Researcher: The target is thioredoxin, with this sequence: MKPVELTDTNFTSEISEGLTLVDFWAPWCGPCRIIAPVIEELAGQYEGRVKVGKVNVDDNPQTSGQFRVMSIPTMILFKDGQPVEGMVGAQPKRAFESLLDKHLQPAVTN

The starting minibinder is: GKSEKEEFDIVIEKDGERFPLTIIREGDISTVFLIADGEVIAVFEMKAIKDEEKLREALEELAPFMKNAMEYYEERKRQ

Here is the predicted structure of the unmutated complex.
């Protein structure tokens, strides 16, 4: 599965339910390009558990402005439409896995 | 004219924690390197801010995000 393209038009609806990791990026950003393959791996690895999306900040000023994104890459984890965690910068894949796994339950008891 | 990079170090202190940073400013973009034990553990870019006080304020807003990077680094180091 590839990351979902998130825009000023679809952002709110796409992140409204469940867990969504959002990568705020721009084409001119070197560190953003370094982690792009990692973001794609996470989209496949967490398919069905965490939605992975990307926001191009040059094209989507309303969304990036709403969360005051001043540095990129910035990754924000949303739970049911609300931001619950954030990461800044290119980091090893395991850092993202640790953040996501913290918010996932392996099994939910009734 | 010249294409010049400016490189400098800055330490952000917040809530008793220190975040050593190396910043390379080139034109309107700064690249920021978060340093721990001489190692780069996170790299990001932001718009260049020439006013030092405003730069410190912007970086201080990132402290919770940088703390997450430092905590992951510290956990990995113990293993």
């Amino acid at each position: 599965m590839k990351p979902v393209e998130l825009t000023d038009t679809n952002f709110t609806s796409e992140i409204s339910e469940g867990l969504t990791l959002v990568d705020f990026w721009a084409p001119w950003c070197g560190p953003c390009r370094i982690i792009a393959p990692v973001i794609e791996e996470l989209a496949g690895q967490y398919e069905g558990r965490v939605k992975v999306g990307k926001v191009n900040v040059d094209d989507n000023p309303q969304t990036s402005g709403q969360f005051r994104v001043m540095s990129i890459p910035t990754m924000i984890l949303f739970k049911d439409g609300q931001p619950v965690e954030g990461m800044v910068g290119a980091q090893p894949k395991r850092a993202f896995e640790s953040l996501l796994d913290k918010h996932l339950q392996p099994a939910v008891t009734n | 004219g010249k294409s010049e990079k400016e490189e400098f170090d800055i330490v952000i202190e917040k809530d008793g924690e220190r975040f050593p940073l190396t910043i390379i400013r080139e034109g309107d973009i700064s690249t920021v390197f978060l340093i721990a034990d001489g190692e780069v553990i996170a790299v990001f870019e932001m718009k260049a801010i020439k006013d030092e006080e405003k730069l410190r304020e912007a970086l201080e807003e990132l402290a919770p995000f940088m703390k997450n990077a430092m905590e992951y680094y510290e956990e990995r180091k113990r293993q």

Modeller: All structures and binding effects here are computed estimates that await experimental confirmation.

Researcher: The first trial makes Glu45Asn/Leu62His/Arg76Lys in the binder. Glu45 rests on the target's Pro31 and pairs backbones with its Ile72, Leu62 touches its Ser71, and Arg76 has no steady partner. True or false: compared with the starting template, predicted binding changes very little.

Modeller: False; predicted binding deteriorates, and the template stays. Asn45 keeps those contacts and adds the target's Trp28 and Cys29, while His62 hydrogen-bonds to its Ser71. These added contacts don't explain the decline.

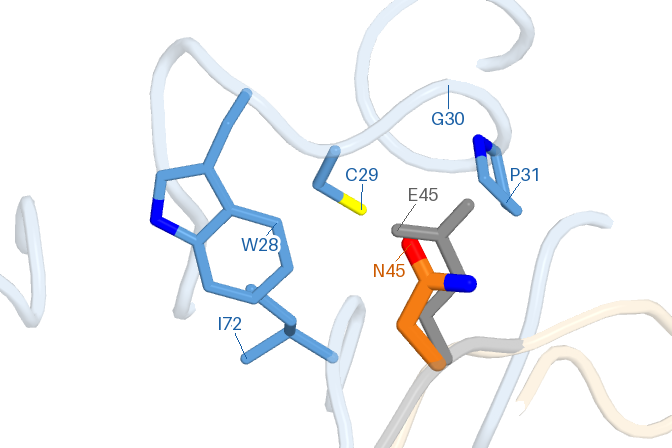
Glu45Asn, with the old side chain gray, the new one orange, and target residues including Trp28, Pro31 and Ile72 blue. Each close-up shows one of several predicted models, with close polar atoms joined by dashes; the description keeps to bonds found in a majority of the models.

Researcher: Glu45His/Tyr72Trp changes the same strand glutamate and a helix tyrosine lying against the target's Ala95 and Ser98. Judge this variant: does modelled binding drop?

Modeller: Yes, it drops. His45 adds the target's Trp28 and Cys29 and bonds to its Gly30 backbone. Trp72 trades the target's Ser98 for Pro92. Either ring may fit less comfortably, but their effects can't be separated.

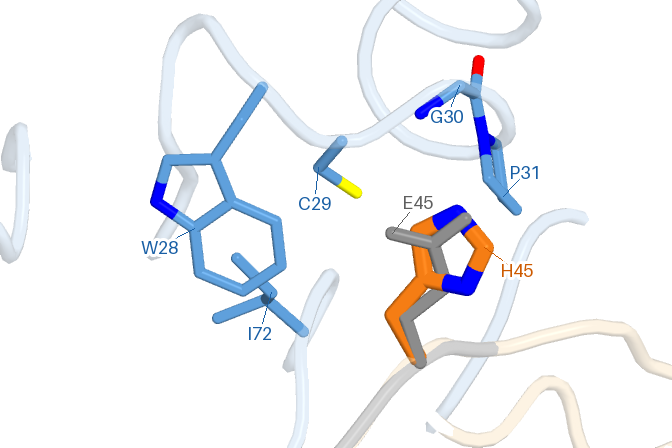
Glu45His beside the target's Trp28, Cys29, Gly30, Pro31 and Ile72.

Researcher: The binder's Val43 touches the target's Pro31 and pairs backbones with its Ala90, while binder Ala69 grazes target Gln91. Is Val43Ser/Ala69Tyr predicted to be a stronger binder, a weaker one, or no different?

Modeller: A much weaker one, with no reliable placement on the target. Serine may weaken the strand's nonpolar packing, or tyrosine may be too large for alanine's space.

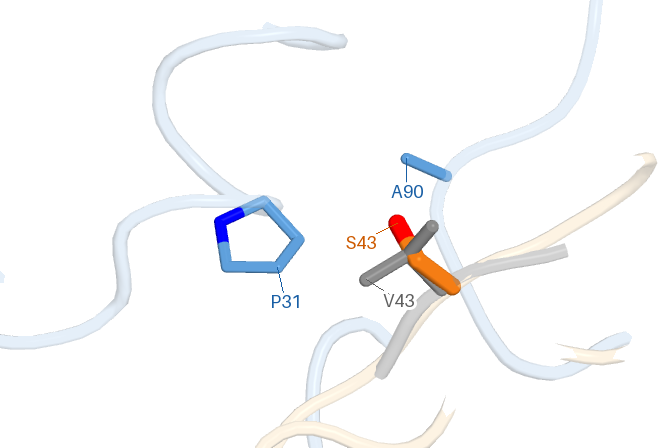
Val43Ser with the target's Pro31 and Ala90.

Researcher: In the template, Ala42 on the strand meets the target's Gln91, and Leu62 on the helix meets its Ser71. How does Ala42Ile/Leu62Phe change predicted affinity?

Modeller: It probably lowers it sharply. No bound arrangement emerges with confidence. Both replacements add bulk, so crowding is a plausible cause.

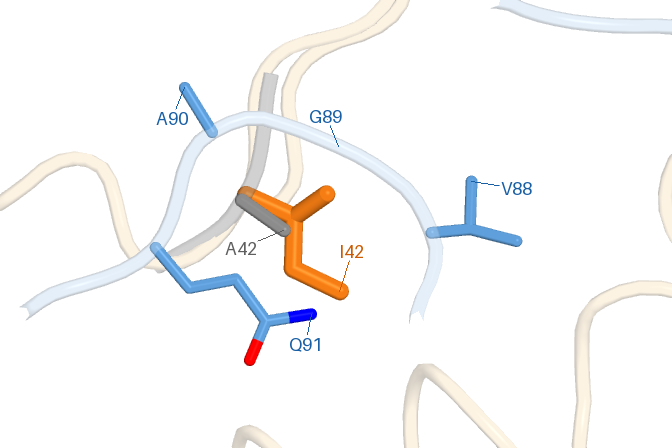
Ala42Ile beside the target's Val88, Gly89, Ala90 and Gln91.

Researcher: The binder's Ile41 only brushes the target's Ala90, Gln91 and Pro92, while binder Phe65 covers the target's Thr74, Gly86, Met87 and Val88. What consequence does Ile41Asp/Phe65Trp have for computed binding?

Modeller: Computed binding becomes stronger, and this becomes the template. Asp41 hydrogen-bonds through its backbone to the target's Gln91, as does binder Ala69. Trp65 exchanges the target's Thr74 for Ile76. Binder Tyr72 gains a hydrogen bond to target Glu85, and binder Ala42 meets target Gly89. The pair may seat strand and helix better, though neither replacement earns the credit alone.

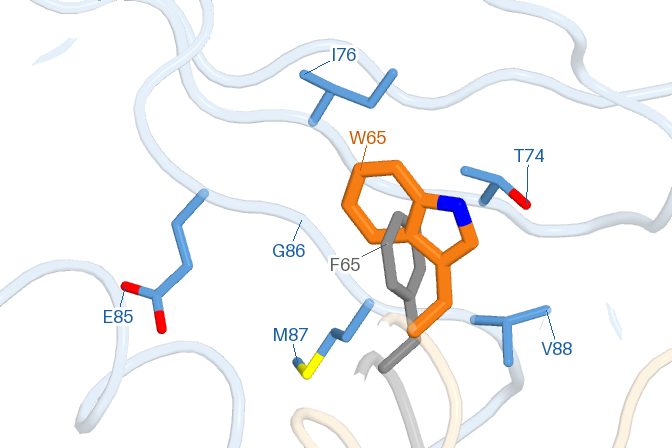
Phe65Trp among the target's Thr74, Ile76, Gly86, Met87 and Val88.

Researcher: Now the binder's Trp65 covers that patch, Leu62 touches target Ser71, and Arg76 lies against target Pro92 and Arg94. If we introduce Leu62Gln/Trp65Leu/Arg76Glu, should we expect improvement?

Modeller: Yes, improvement is expected, and all three join the template. Leu65 still covers the target's Gly86, Met87 and Val88, while Gln62 only skims its Arg68, Met70 and Ser71. Glu76 rests against the target's Arg94, where reversing a like charge may relieve repulsion. That could outweigh the lost packing, including binder Ala42 on target Gly89, but no replacement is isolated.

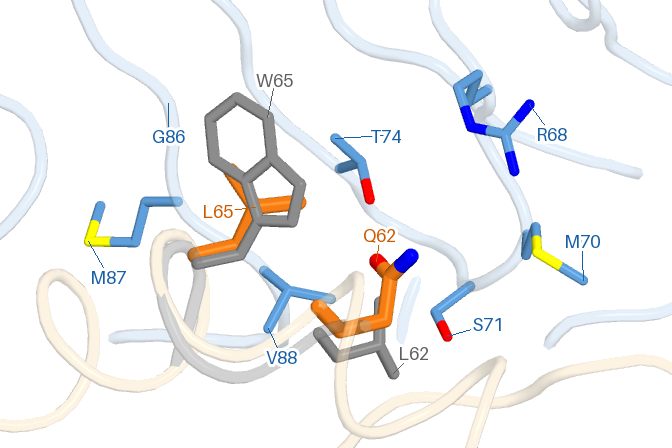
Trp65Leu/Leu62Gln with the target's Arg68, Met70, Ser71, Met87 and Val88.

Researcher: In this template, Ala58 touches the target's Met70, Asn68 hydrogen-bonds to its Gly86 backbone, and Glu71 has no lasting contact. Judge Ala58Val/Asn68Val/Glu71Asp: does predicted binding drop?

Modeller: Yes, it drops. Val58 keeps the target's Met70, and Asp71 stays free. Val68 leans on the target's Met87, but its side chain cannot donate a hydrogen bond. That loss probably matters, even though binder Glu76 gains a salt bridge to target Arg94.

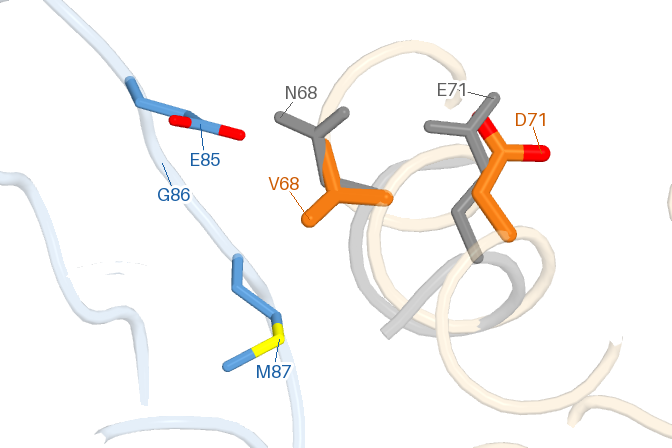
Asn68Val/Glu71Asp with the target's Glu85, Gly86 and Met87.

Researcher: Ala58Val/Glu71Asp/Tyr72Phe repeats two of those replacements. The template's Tyr72 hydrogen-bonds to the target's Glu85 and nestles among its Met87, Ala95, Ser98 and Leu99. Sort the prediction: stronger binder, weaker binder, or no change?

Modeller: No real change is predicted, so the template stays. Phe72 loses the hydrogen bond but keeps most of the packing, suggesting that the ring matters more than the hydroxyl here. Val58 and Asp71 behave as before, which points to Asn68Val as the previous trial's likely liability.

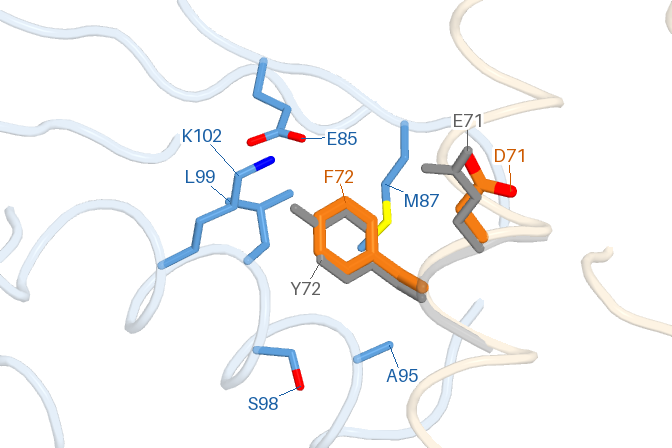
Tyr72Phe/Glu71Asp with the target's Glu85, Met87, Ser98 and Leu99.

Researcher: The binder's Asp41, Asn68 and Tyr72 hydrogen-bond to the target's Gln91, Gly86 and Glu85, respectively. How does Asp41Ile/Asn68Thr/Tyr72Phe change modelled affinity?

Modeller: It probably lowers it. Thr68 preserves its bond, but binder positions 41 and 69 both lose theirs to the target's Gln91. Phe72 moves off the target's Glu85, Met87 and Leu99 toward Arg94, hinting that the helix sits differently.

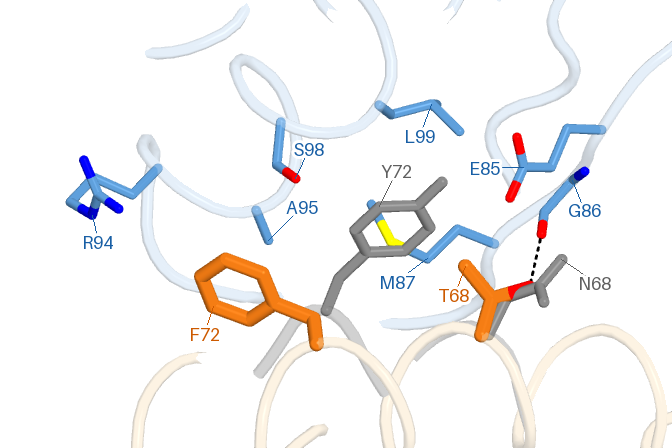
Tyr72Phe/Asn68Thr with the target's Glu85, Gly86, Met87 and Arg94.

Researcher: Asp41Ile/Tyr72Phe alters the same partners of the target's Gln91 and Glu85 but leaves binder Asn68 alone. What is the predicted consequence?

Modeller: Predicted binding becomes weaker. The same bonds disappear and Phe72 shifts in the same way, so the decline doesn't require Thr68. Since Phe72 is tolerated in another combination, I suspect the return to Ile41, perhaps because aspartate better suits this polar edge.

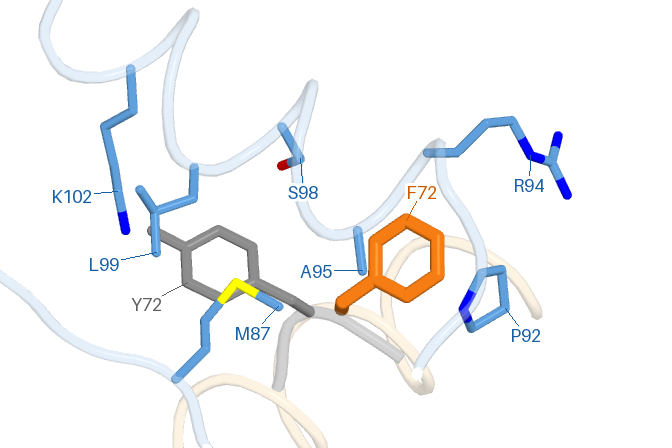
Tyr72Phe with the target's Met87, Arg94, Ala95 and Ser98.

Researcher: The binder's Ile29 rests on the target's Trp28, and binder Tyr72 spans the patch from target Glu85 to Leu99. Should we expect Ile29Leu/Tyr72Gln to improve the template?

Modeller: No, expect a steep decline. Leu29 still reaches the target's Trp28, but Gln72 merely grazes its Glu85, Ser98 and Lys102. The binder's Asp41, Asn68 and Ala69 all lose their hydrogen bonds to the target, suggesting that the ring helps position the wider interface.

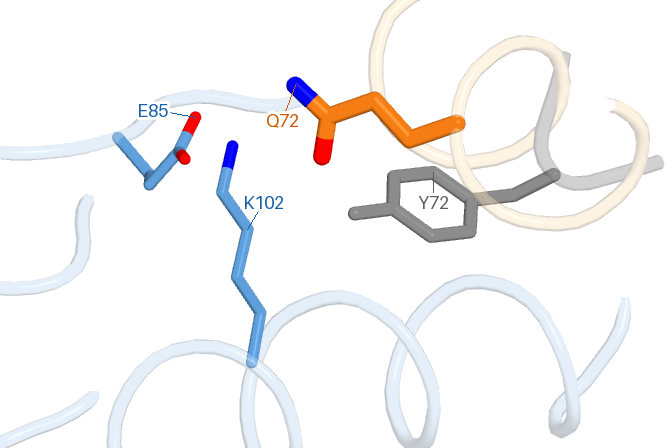
Tyr72Gln near the target's Glu85 and Lys102, with the old binder superimposed on the new placement.

Researcher: The binder's Ile29 and Lys47 both touch the target's Trp28, while Gln79 brushes its Arg94. True or false: Ile29Glu/Lys47His/Gln79Arg changes computed binding very little.

Modeller: False; computed binding deteriorates. Glu29 and His47 still meet the target's Trp28, and Arg79 finds no steady partner. The contacts say little about why, though a carboxylate may suit that aromatic surface less than isoleucine does.

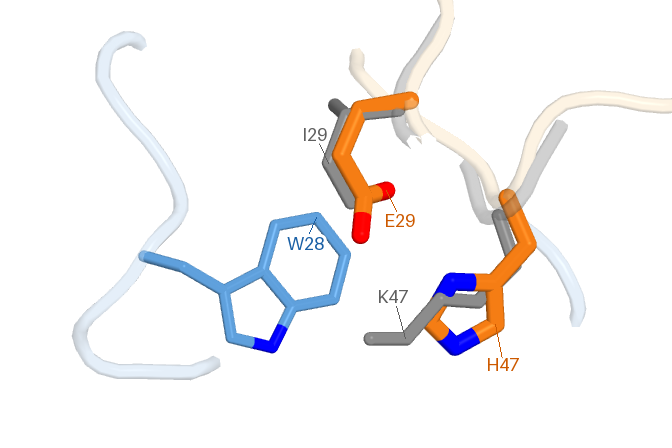
Ile29Glu/Lys47His beside the target's Trp28.

Researcher: The binder's Leu65 covers the target's Gly86, Met87 and Val88, and Tyr72 bonds to its Glu85. Judge Leu65Phe/Tyr72Phe: does modelled binding drop?

Modeller: Yes, it drops. Phe65 adds the target's Thr74 and Ile76, while Phe72 keeps its packing without the hydrogen bond. Leucine may fit this template better despite touching less, although the missing hydroxyl could contribute.

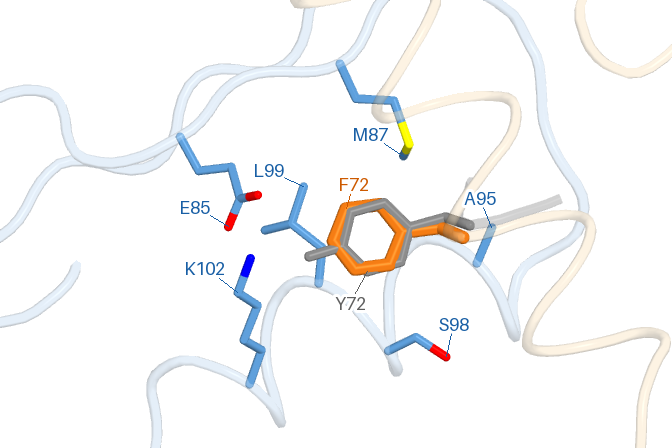
Tyr72Phe among the target's Glu85, Met87, Ala95, Ser98 and Leu99.

Researcher: In the template, Ile29 touches the target's Trp28 and Glu76 its Arg94. Binder Glu45 meets the target's Cys29 and Pro31 and bonds to its Gly30 and Ile72 backbones. Where do predictions put Ile29Val/Glu45Trp/Glu76Lys: stronger, weaker, or unchanged?

Modeller: It is predicted to bind far more weakly. Val29 and Lys76 lose contact, while Trp45 keeps the backbone pairing but drops the bond to target Gly30. The binder's Ala69 and Tyr72 lose hydrogen bonds too. Shorter reach at 29, bulk at 45 and positive charge at 76 could each contribute.

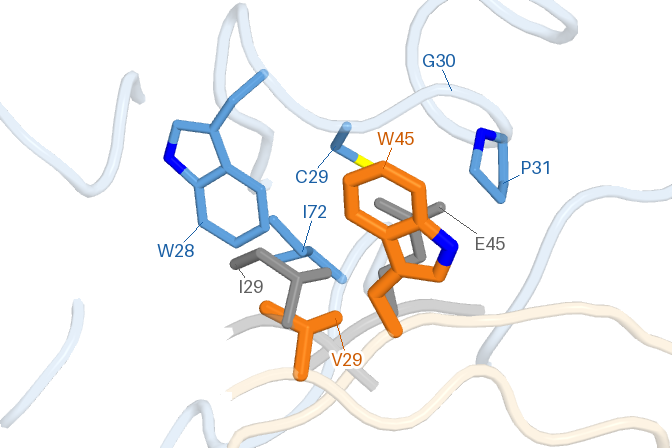
Glu45Trp/Ile29Val with the target's Trp28, Gly30, Pro31 and Ile72.

Researcher: The binder's Lys47 lies on the target's Trp28, Glu75 skims its Ser98, and Glu76 meets its Arg94. How does Lys47Leu/Glu75Ser/Glu76Asp change expected affinity?

Modeller: It probably lowers it greatly. Leu47 leaves the target's Trp28 and scarcely reaches its Met70, while Ser75 and Asp76 hold no steady contacts. Both hydrogen bonds to target Gln91 vanish, although binder Gln62 gains one to target Ser71. The shorter side chains may fail to secure the interface's ends.

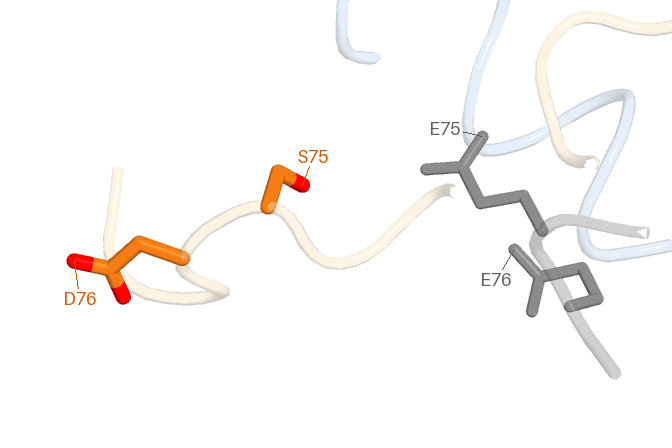
Glu76Asp/Glu75Ser, with the old binder superimposed on the new placement and no target residue near enough to draw.

Researcher: Next to the binder's Tyr72, with its packing and its bond to target Glu85, binder Tyr73 touches target Pro92. What consequence does Tyr72Arg/Tyr73Ala have for modelled binding?

Modeller: Modelled binding becomes weaker. Arg72 retains much of the packing, forms a salt bridge with the target's Glu85 and bonds to its Ser98, but sits close to its positive Lys102. Ala73 loses contact, and binder Ala69 loses its hydrogen bond. Repulsion and the missing rings plausibly outweigh the gains.

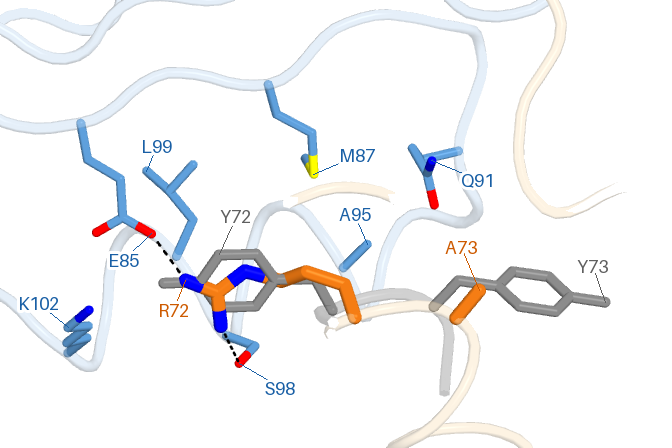
Tyr72Arg/Tyr73Ala with the target's Glu85, Gln91, Ser98 and Lys102.

Researcher: The binder's Val43 sits on the target's Pro31, Glu61 forms a salt bridge with its Arg68, and Leu65 covers its Gly86 to Val88. Should we expect improvement from Val43Glu/Glu61Lys/Leu65Phe?

Modeller: No, expect a large decline. Lys61 loses the salt bridge, and Glu43 keeps its contacts but puts a charge against the target's nonpolar Pro31. Phe65 again reaches the target's Thr74 and Ile76. The two charge changes are plausible causes, though neither is isolated.

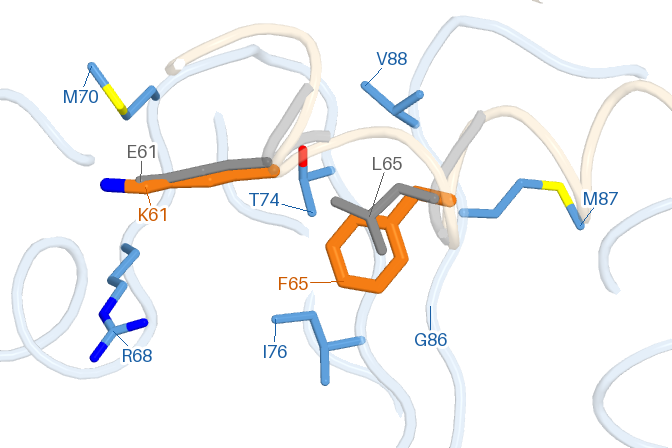
Leu65Phe/Glu61Lys with the target's Arg68, Thr74, Ile76 and Met87.

Researcher: Ile49Val/Glu61Asp/Leu65Val shortens a binder loop residue with no steady contact, the partner of target Arg68, and the leucine over target Met87. True or false: predicted binding changes very little.

Modeller: False; predicted binding deteriorates severely. Asp61 keeps the salt bridge, Val65 keeps its neighbours and Val49 stays free. Yet the binder's Ala69 and Tyr72 lose their bonds to the target's Gln91 and Glu85. Perhaps the helix shifts to keep the shorter side chains in contact.

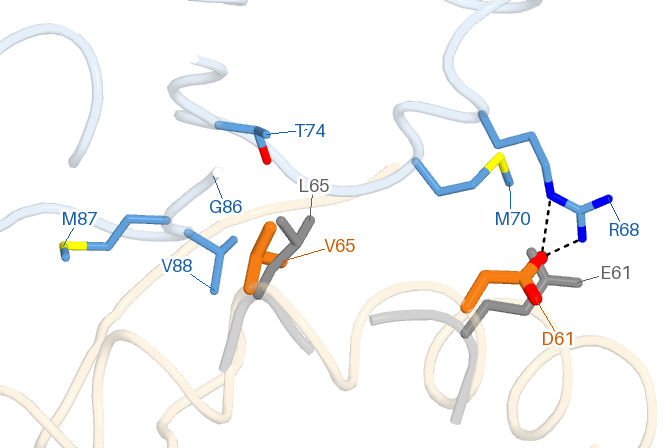
Leu65Val/Glu61Asp with the target's Arg68, Gly86, Met87 and Val88.

Researcher: Which design comes out best overall?

Modeller: The template carrying Ile41Asp/Leu62Gln/Phe65Leu/Arg76Glu relative to the start. It is predicted to bind far better than the starting design, with a confidently modelled interface. Its sequence is: GKSEKEEFDIVIEKDGERFPLTIIREGDISTVFLIADGEVDAVFEMKAIKDEEKLREALEEQAPLMKNAMEYYEEEKRQ

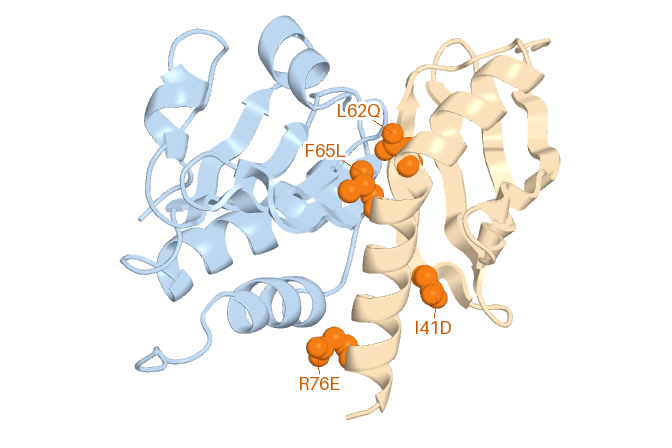
The final complex, with the target pale blue, the binder pale orange, and side chains that differ from the start as orange spheres.

Researcher: What does this target want from a binder?

Modeller: The predictions favor a binder strand whose Val43 and Glu45 pair backbones with the target's Ala90 and Ile72 and cover its Pro31. Alongside, they favor the binder's polar Asp41 near target Gln91, a small Ala42, and the hydrocarbon portions of Ile29 and Lys47 against target Trp28. The binder's Phe44 and Met46 also pack against target Ser71, but are never varied.

On the binder helix, they favor long acidic side chains at 61 and 76, facing the target's Arg68 and Arg94. Between these come leucine at 65, a hydrogen-bond donor at 68 for the target's Gly86 backbone, a small residue at 69, and tyrosines at 72 and 73, with phenylalanine sometimes tolerated at 72.

Because replacements come in groups, these preferences remain inferences. The predictions argue against bulk at binder positions 42, 45 and 69, charge at 29 and 43, shortening or reversing the helix's contacting glutamates, and removing the ring at 72. Extra contacts alone are a poor guide, and losing the hydrogen bonds to the target's Gln91 repeatedly accompanies weaker predicted binding.